Scientist: The target is ArsR, a DNA-binding transcriptional repressor from the PVC group of bacteria, or possibly one domain of it.

Its sequence is: MRSEWAIYHPTVWRTCRALMNERRLRCLAAVLDKPGIAVKEVAAETGLPQNQASINLRMLQARGLITARRHGKWLRYDPEPDPLVEHANAMLKAVRRECAAGECALSRICRTLRAFTHARRLTILHVLARHPDSTAETIVAMTRISQPAVCRHLTTLRRSGVVGLTREGAWRFTVPRKQSALARALLALIDTR

The starting minibinder, 63 residues long, is: DELKDFAESLVDEVLYVLGIKPKSEKELEKLYENAYEVLKANGIDVDDEEEAFKIIKKLIKAS

The predicted pose of the binder on its target:
């Protein structure tokens, strides 16, 4: 029987996984900056070979984050999320806001996204939203994920900056209220506070 | 570490695409370990998502 805390959000973690690539994020940033940009222009702006720019843009399209339009012989991309892809609009808005925040945003975006690229980490985040300051043992009991796996995922969550660590008798894990705009948006999508 | 996280995410994706539900968390952990070992044995990089996906899909269909 599945734990009552088990969460599976295929759209959220699949899209976060697609976005957790700096080259692909550079392609997305170019589309956000210049709606209707052609593949050739994305390649020029990102410094990627055209075939790599094309592959990255198609991957973003496959996750519903951008829309391809053919204009004559040229393929052009707009930052229009596919309404049939759950959460695509919210995720695109959050990435857009972070991209506008300045330099080094892309590496920060990737670091944050790592928290959300695994179903078991989403489950752990869901537990922590409802049971802040839980120990690893409590998380194991609630999720029924093995203790070595929980500990590995908690380490990844801490390194992402999304989960904090406190010490009160034992090491305790929490989702701090202070979060980046991206982390706050992603946490809201998986209904964790 | 990174390869293990990548392998586990691919297992989850393949199971979802194929509509397969593991019987238990213990069975899922075995799939995760098998996937990690197969990718490691084949020298698959975390950047080669398409090749890794094909390998994991074949592994899961064979089990």
């Amino acid at each position: 029987m599945r734990s009552e805390w088990a969460i599976y959000h295929p759209t959220v973690w699949r899209t976060c996984r697609a976005l957790m690539n700096e080259r692909r994020l550079r392609c997305l940033a170019a589309v956000l900056d210049k709606p209707g940009i052609a593949v050739k222009e994305v390649a020029a702006e990102t410094g990627l070979p055209q075939n790599q720019a094309s592959i990255n843009l198609r991957m973003l399209q496959a996750r519903g984050l951008i829309t391809a339009r053919r204009h004559g012989k040229w393929l052009r991309y707009d930052p229009e999320p596919d309404p049939l892809v759950e959460h695509a609009n919210a995720m695109l808005k959050a990435v857009r806001r972070e991209c506008a925040a300045g330099e080094c945003a892309l590496s920060r975006i990737c670091r944050t996204l790592r928290a959300f690229t695994h179903a078991r980490r989403l489950t752990i985040l869901h537990v922590l939203a409802r049971h802040p300051d839980s120990t690893a043992e409590t998380i194991v009991a609630m999720t029924r994920i093995s203790q070595p796996a929980v500990c590995r995922h908690l380490t990844t969550l801490r390194r992402s900056g999304v989960v904090g660590l406190t010490r009160e008798g034992a090491w305790r894990f929490t989702v701090p209220r202070k979060q980046s705009a991206l982390a706050r948006a992603l946490l809201a999508l998986i209904d964790t506070r | 570490d990174e390869l293990k996280d990548f392998a586990e995410s691919l297992v989850d994706e393949v199971l979802y695409v194929l509509g397969i539900k593991p019987k238990s968390e213990k069975e899922l952990e075995k799939l995760y370990e098998n996937a990690y070992e197969v990718l490691k044995a084949n020298g698959i990089d975390v950047d080669d998502e398409e090749e890794a996906f094909k390998i994991i899909k074949k592994l899961i269909k064979a089990s």

What is the site like?

Colleague: It is rich in arginines, including Arg14, Arg17, Arg120, Arg121 and Arg152, alongside the rings of Pro10, Trp13 and His118. The binder has three helices and meets it mainly with the first. All structures and binding outcomes here are predictions, with no measurements behind them.

Scientist: What does the mutation E49P do?

Colleague: Binder Glu49, in helix 3, forms a salt bridge with target Arg24. Computed binding stays about level, so the starting design remains our baseline, the best so far. Proline makes no lasting contact, and binder Lys4 and Asp5 let go of target Arg152, suggesting that these contacts are dispensable.

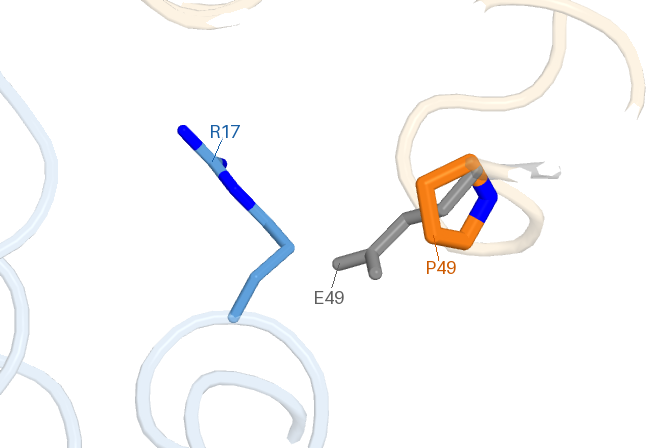
E49P near target Arg17, with the old binder overlaid on the new pose, the old side chain gray, the new one orange and target residues blue. Dashes in these pictures mark polar contacts in a single prediction; the discussion ignores those that don't recur across predictions.

Scientist: How about E8K with Y16R?

Colleague: Both sit in helix 1. Glu8 packs against and hydrogen-bonds to target His118 and pairs with Arg152, while binder Tyr16 rests on target Pro10. This variant comes out far behind in the prediction, with no reliable placement. The site's arginines may repel the added positive charges, though neither mutation can be singled out here.

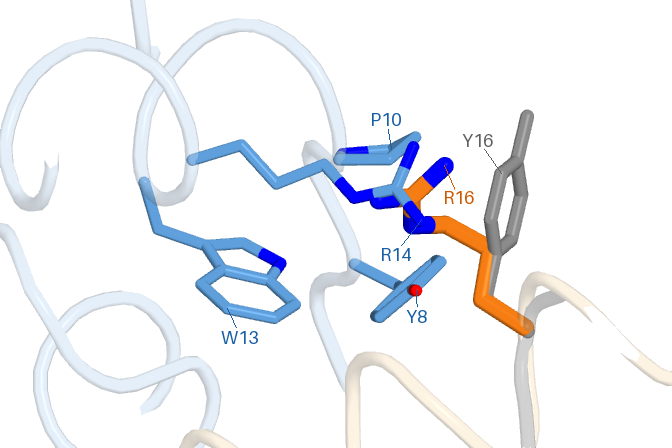
Y16R overlaid on the baseline pose, near target Tyr8, Pro10, Trp13 and Arg14.

Scientist: And E8V alone?

Colleague: That replaces the same partner of target His118 and Arg152. Computed binding goes down sharply, and the pose is uncertain. Since valine is neutral, losing glutamate's charge and polar contacts seems damaging in itself.

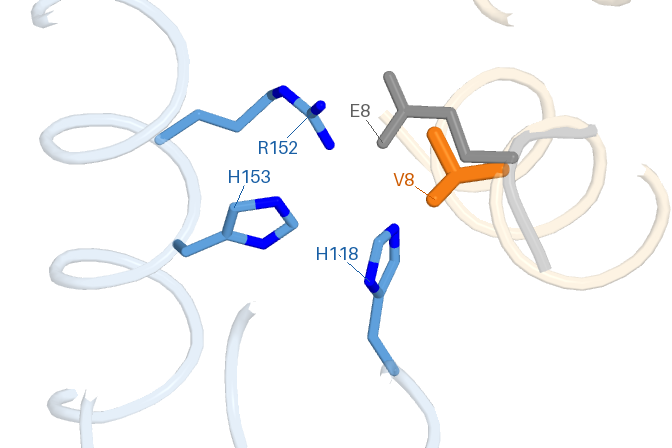
E8V overlaid on the baseline pose, near target His118, Arg152 and His153.

Scientist: What happens with E25R?

Colleague: Glu25, in helix 2, makes a salt bridge to target Arg120 and lies against Arg144. The prediction puts the variant far behind, without a convincing docked position. Reversing the charge probably turns attraction into repulsion.

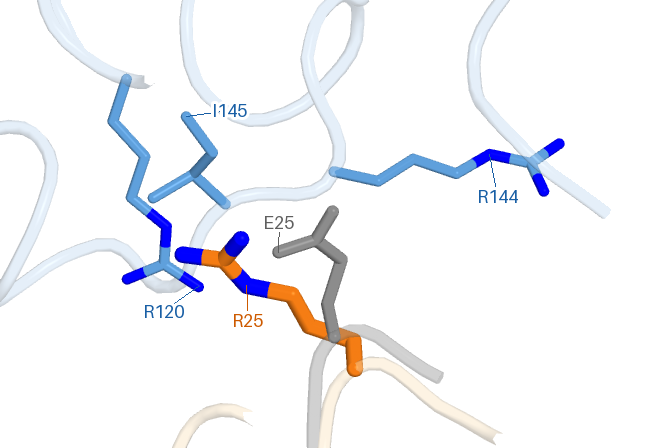
E25R overlaid on the baseline pose, near target Arg120, Arg144 and Ile145.

Scientist: What about E2L and D5N together?

Colleague: Early in helix 1, Glu2 grazes target Arg114, and Asp5 forms salt bridges with target Arg121 and Arg152. Computed binding drops steeply, leaving no trustworthy pose. Removing two acids near arginines is a plausible cause, but their shares are unknown.

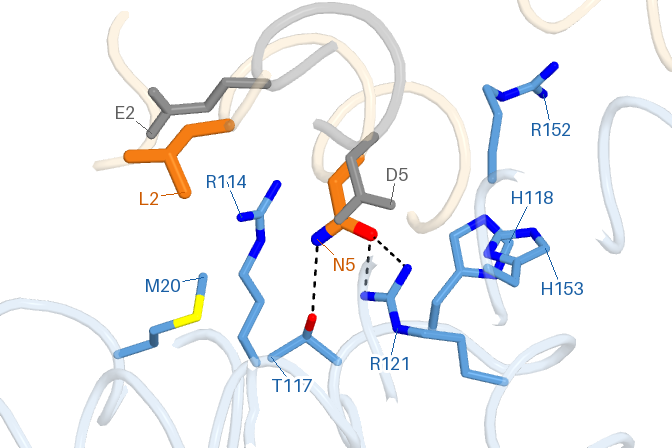
D5N and E2L, with target residues including Arg114, Arg121 and Arg152.

Scientist: What does Y16K give?

Colleague: It removes the ring lying on target Pro10. The variant comes out behind in the prediction, and its placement is doubtful. Lysine, like arginine earlier, offers positive charge in place of an aromatic face, which probably suits this patch poorly.

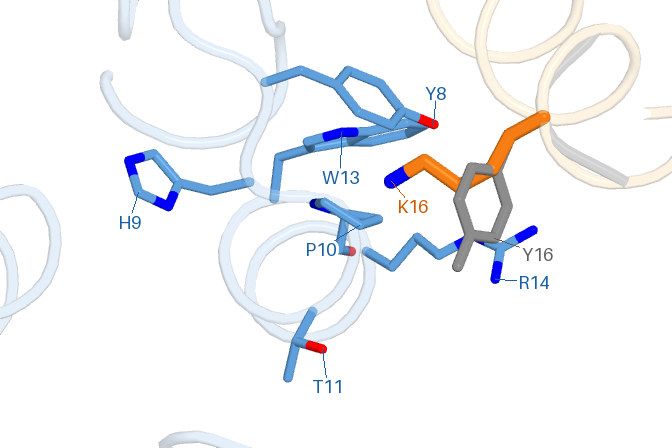
Y16K overlaid on the baseline pose, near target Tyr8, His9, Pro10 and Arg14.

Scientist: And Y16W with L28N?

Colleague: Tyr16 has that contact with target Pro10, while Leu28 in helix 2 only brushes target Arg120. Computed binding goes up greatly, and both mutations enter the baseline. Trp16 lies against target Arg2, His9 and Pro10, whereas Asn28 still just skims target Arg120. Binder Glu2 and Glu50 gain salt bridges to target Arg114 and Arg58 respectively, and Ser9 gains a hydrogen bond to target Arg17. Binder Lys4 and Asp5 lose their contacts with target Arg152. The broader ring may explain the gain, but no variant separates the two mutations.

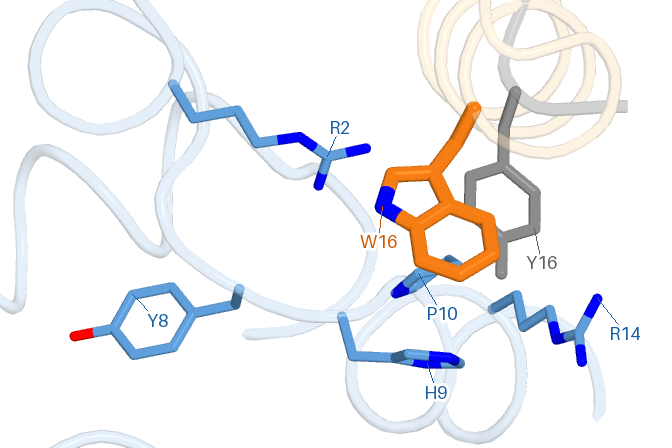
Y16W with target Arg2, Tyr8, His9, Pro10 and Arg14.

Scientist: How does D45S fare?

Colleague: Asp45, in a binder loop, only just reaches target Arg23. The variant falls far behind in the prediction, with no dependable pose. So slight a contact hardly explains that, although longer-range attraction might contribute.

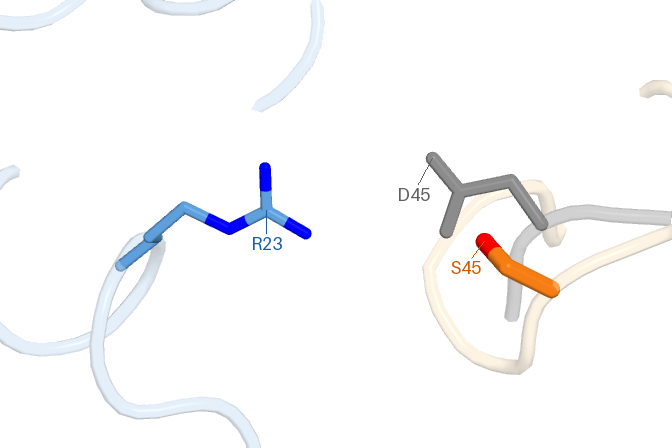
D45S overlaid on the baseline pose, near target Arg23.

Scientist: What about V17E?

Colleague: Val17, in helix 1, lightly touches target Arg14. Computed binding goes up, and V17E joins the baseline. Glu17 has no stable partner. Elsewhere, binder Glu29 and Tyr32 gain hydrogen bonds to target Ser146 and Arg120 respectively, while the Glu50 salt bridge disappears. Extra negative charge may suit this positive surface even without direct pairing.

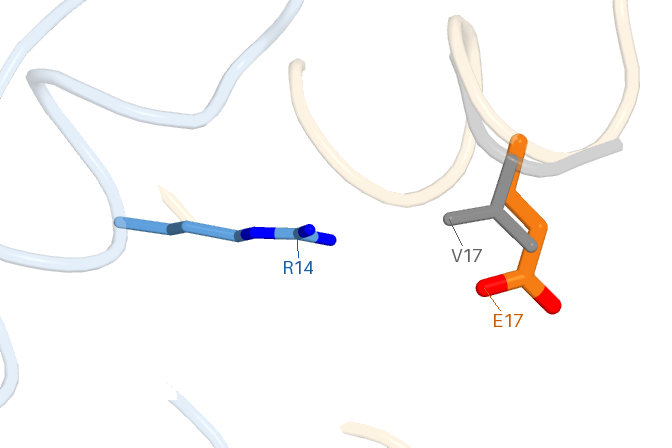
V17E with target Arg14.

Scientist: And E33K?

Colleague: Glu33, in helix 2, has no consistent target contact. Computed binding goes down a long way. Lysine finds no partner either, and binder Ser9 loses a backbone hydrogen bond to target Trp13. A less favorable overall charge is one possible reason.

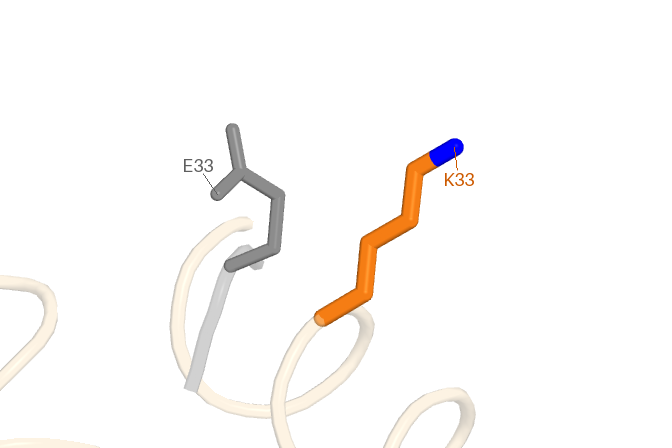
E33K, with no target residue close enough to draw.

Scientist: What if D45S is paired with D48Q?

Colleague: In this baseline, neither loop aspartate holds on to the target. The pair comes out far behind in the prediction. Their replacements make no steady contact either. Binder Glu13 gains packing against target Trp13, but Ser9 loses its bond to that residue, binder Leu10 leaves target Arg17, and binder Lys4 is no longer near target Arg152. Lost negative charge or an altered loop could be responsible.

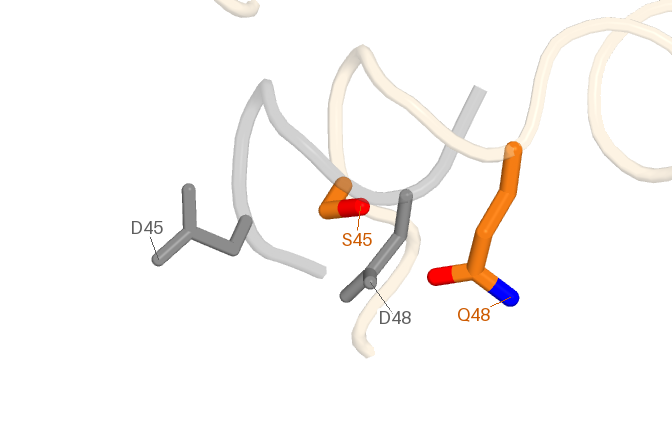
D45S and D48Q, with no target residue in drawing range.

Scientist: What does F53L do?

Colleague: Phe53, in helix 3, has no regular partner on the target. Computed binding is essentially unchanged, and the baseline keeps phenylalanine. Leucine also stays off the target. The bond between binder Ser9 and target Trp13 disappears here too, so its loss alone probably doesn't explain the earlier drops.

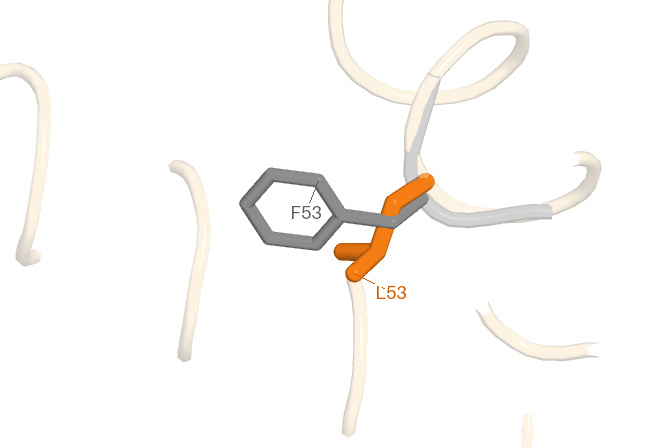
F53L, with no target residue near enough to show.

Scientist: How about A35G with V38A?

Colleague: Both lie in helix 2, without firm target contacts. The prediction places this variant far behind. The new residues stay off the target, but the pose shifts: binder Ser9, Asp12 and Glu25 lose contacts with target Trp13, Ala119 and Ile145 respectively. Flexible glycine and smaller side chains may weaken the binder's own fold.

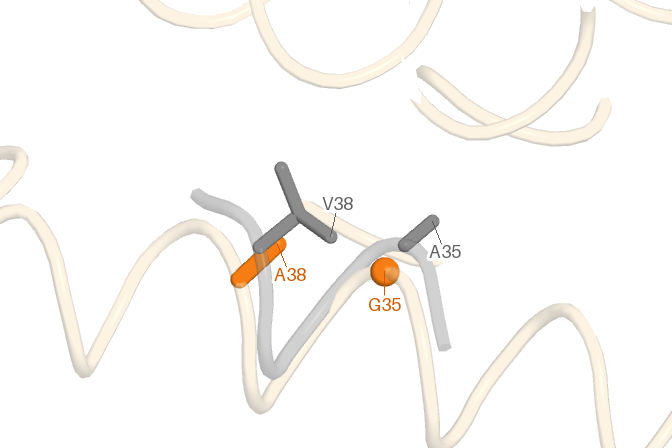
A35G and V38A, with no target residue in drawing range.

Scientist: And E33K with V38A?

Colleague: Neither original residue steadily engages the target. Computed binding goes down heavily, and no clear pose emerges. E33K alone already causes a large predicted drop, so this says little about V38A.

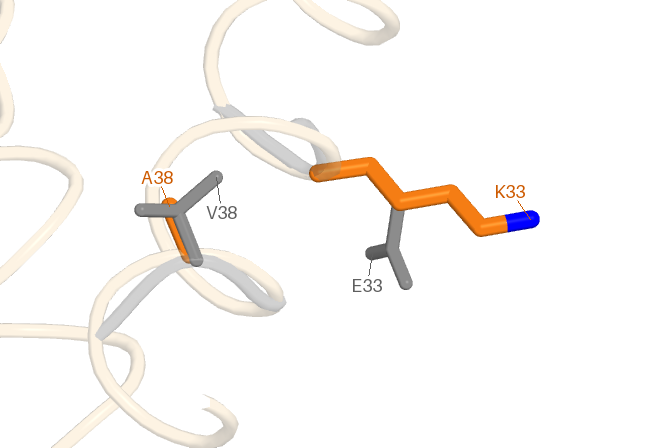
E33K and V38A overlaid on the baseline pose, with no target residue close enough to draw.

Scientist: What about E37K with D48Q?

Colleague: Glu37 in helix 2 and Asp48 in the loop both lack lasting target contacts. The variant lands far behind in the prediction and cannot be placed reliably. Direct contacts don't account for that, but both mutations make the binder less negative, which may matter.

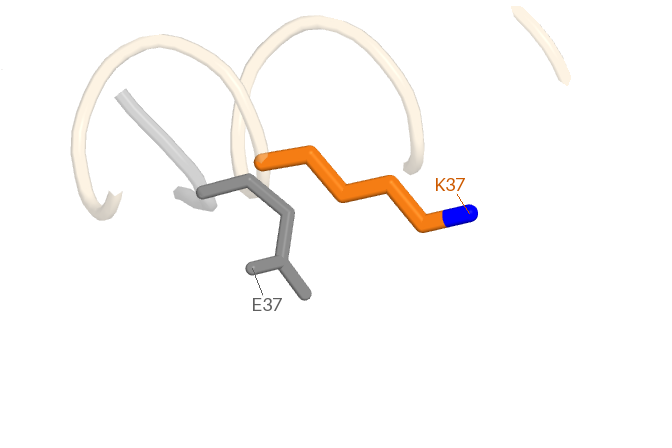
E37K, with no target residue near enough to show.

Scientist: What comes of D5L with E29H?

Colleague: Binder Asp5 pairs with target Arg121, and Glu29, in helix 2, hydrogen-bonds to target Ser146. Computed binding falls sharply, and the pose is unresolved. Leucine cannot form a salt bridge and histidine lacks glutamate's negative charge, so either could contribute.

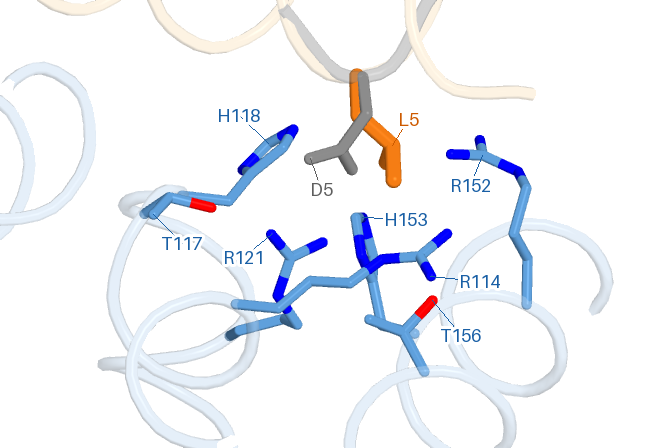
D5L overlaid on the baseline pose, near target His118, Arg121 and Arg152.

Scientist: And V38A by itself?

Colleague: Val38 has no steady hold on the target. This variant comes out behind in the prediction, though less so than either pair containing it. Alanine adds no contact, so the interface offers no explanation. Poorer packing within the binder is possible.

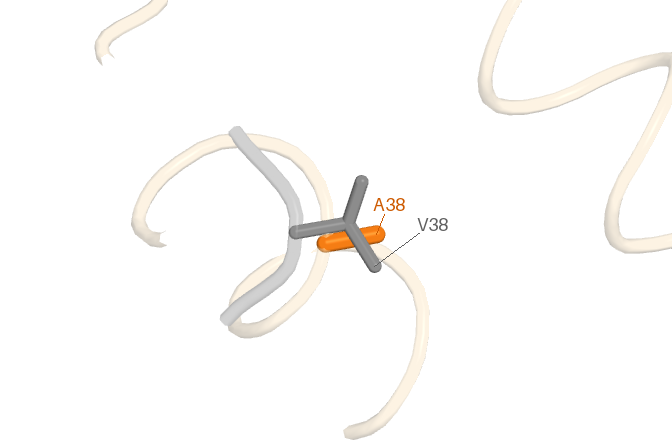
V38A, with no target residue close enough to draw.

Scientist: Which design is best overall?

Colleague: The one carrying Y16W, V17E and L28N. It comes out far ahead of the start in the prediction, with a confidently modelled interface.

Its sequence is: DELKDFAESLVDEVLWELGIKPKSEKENEKLYENAYEVLKANGIDVDDEEEAFKIIKKLIKAS

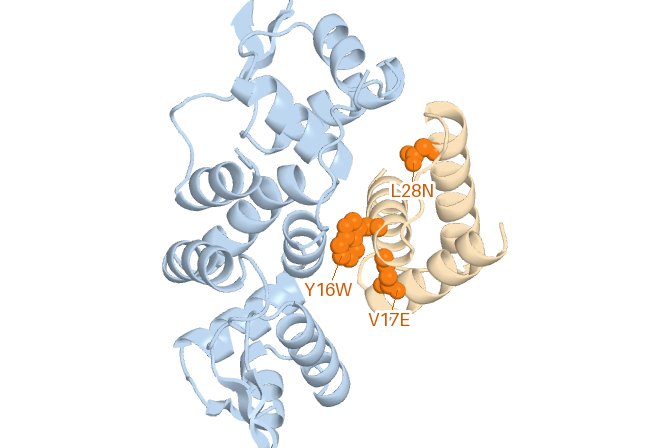
The whole final complex, with the target pale blue, the binder pale orange and side chains that differ from the start as orange spheres.

Scientist: So what does this target want from a binder?

Colleague: The predictions favor acids facing its arginines. The clearest cases are binder Glu8, against target His118 and Arg152, and binder Glu25, against target Arg120. Binder Asp5 and Glu29 also look useful, though they change only alongside other mutations. At binder position 16, the predictions favor an aromatic ring, with tryptophan covering target Tyr8, His9 and Pro10 and hydrogen-bonding to the Tyr8 backbone.

In the final model, binder Phe6 and Leu10 lie against target Arg17, and binder Tyr32 against target Arg120. Binder Ser9, Glu13 and Asp47 add polar contacts, but none of these positions is varied. Binder Glu49 ends up pairing with target Arg17 and Arg63, although it is replaceable in the starting design.

The predictions disfavor positive side chains at binder positions 16, 25 and 33, shrinking Val38, and most removals of negative charge, even from residues that make little or no contact with the target.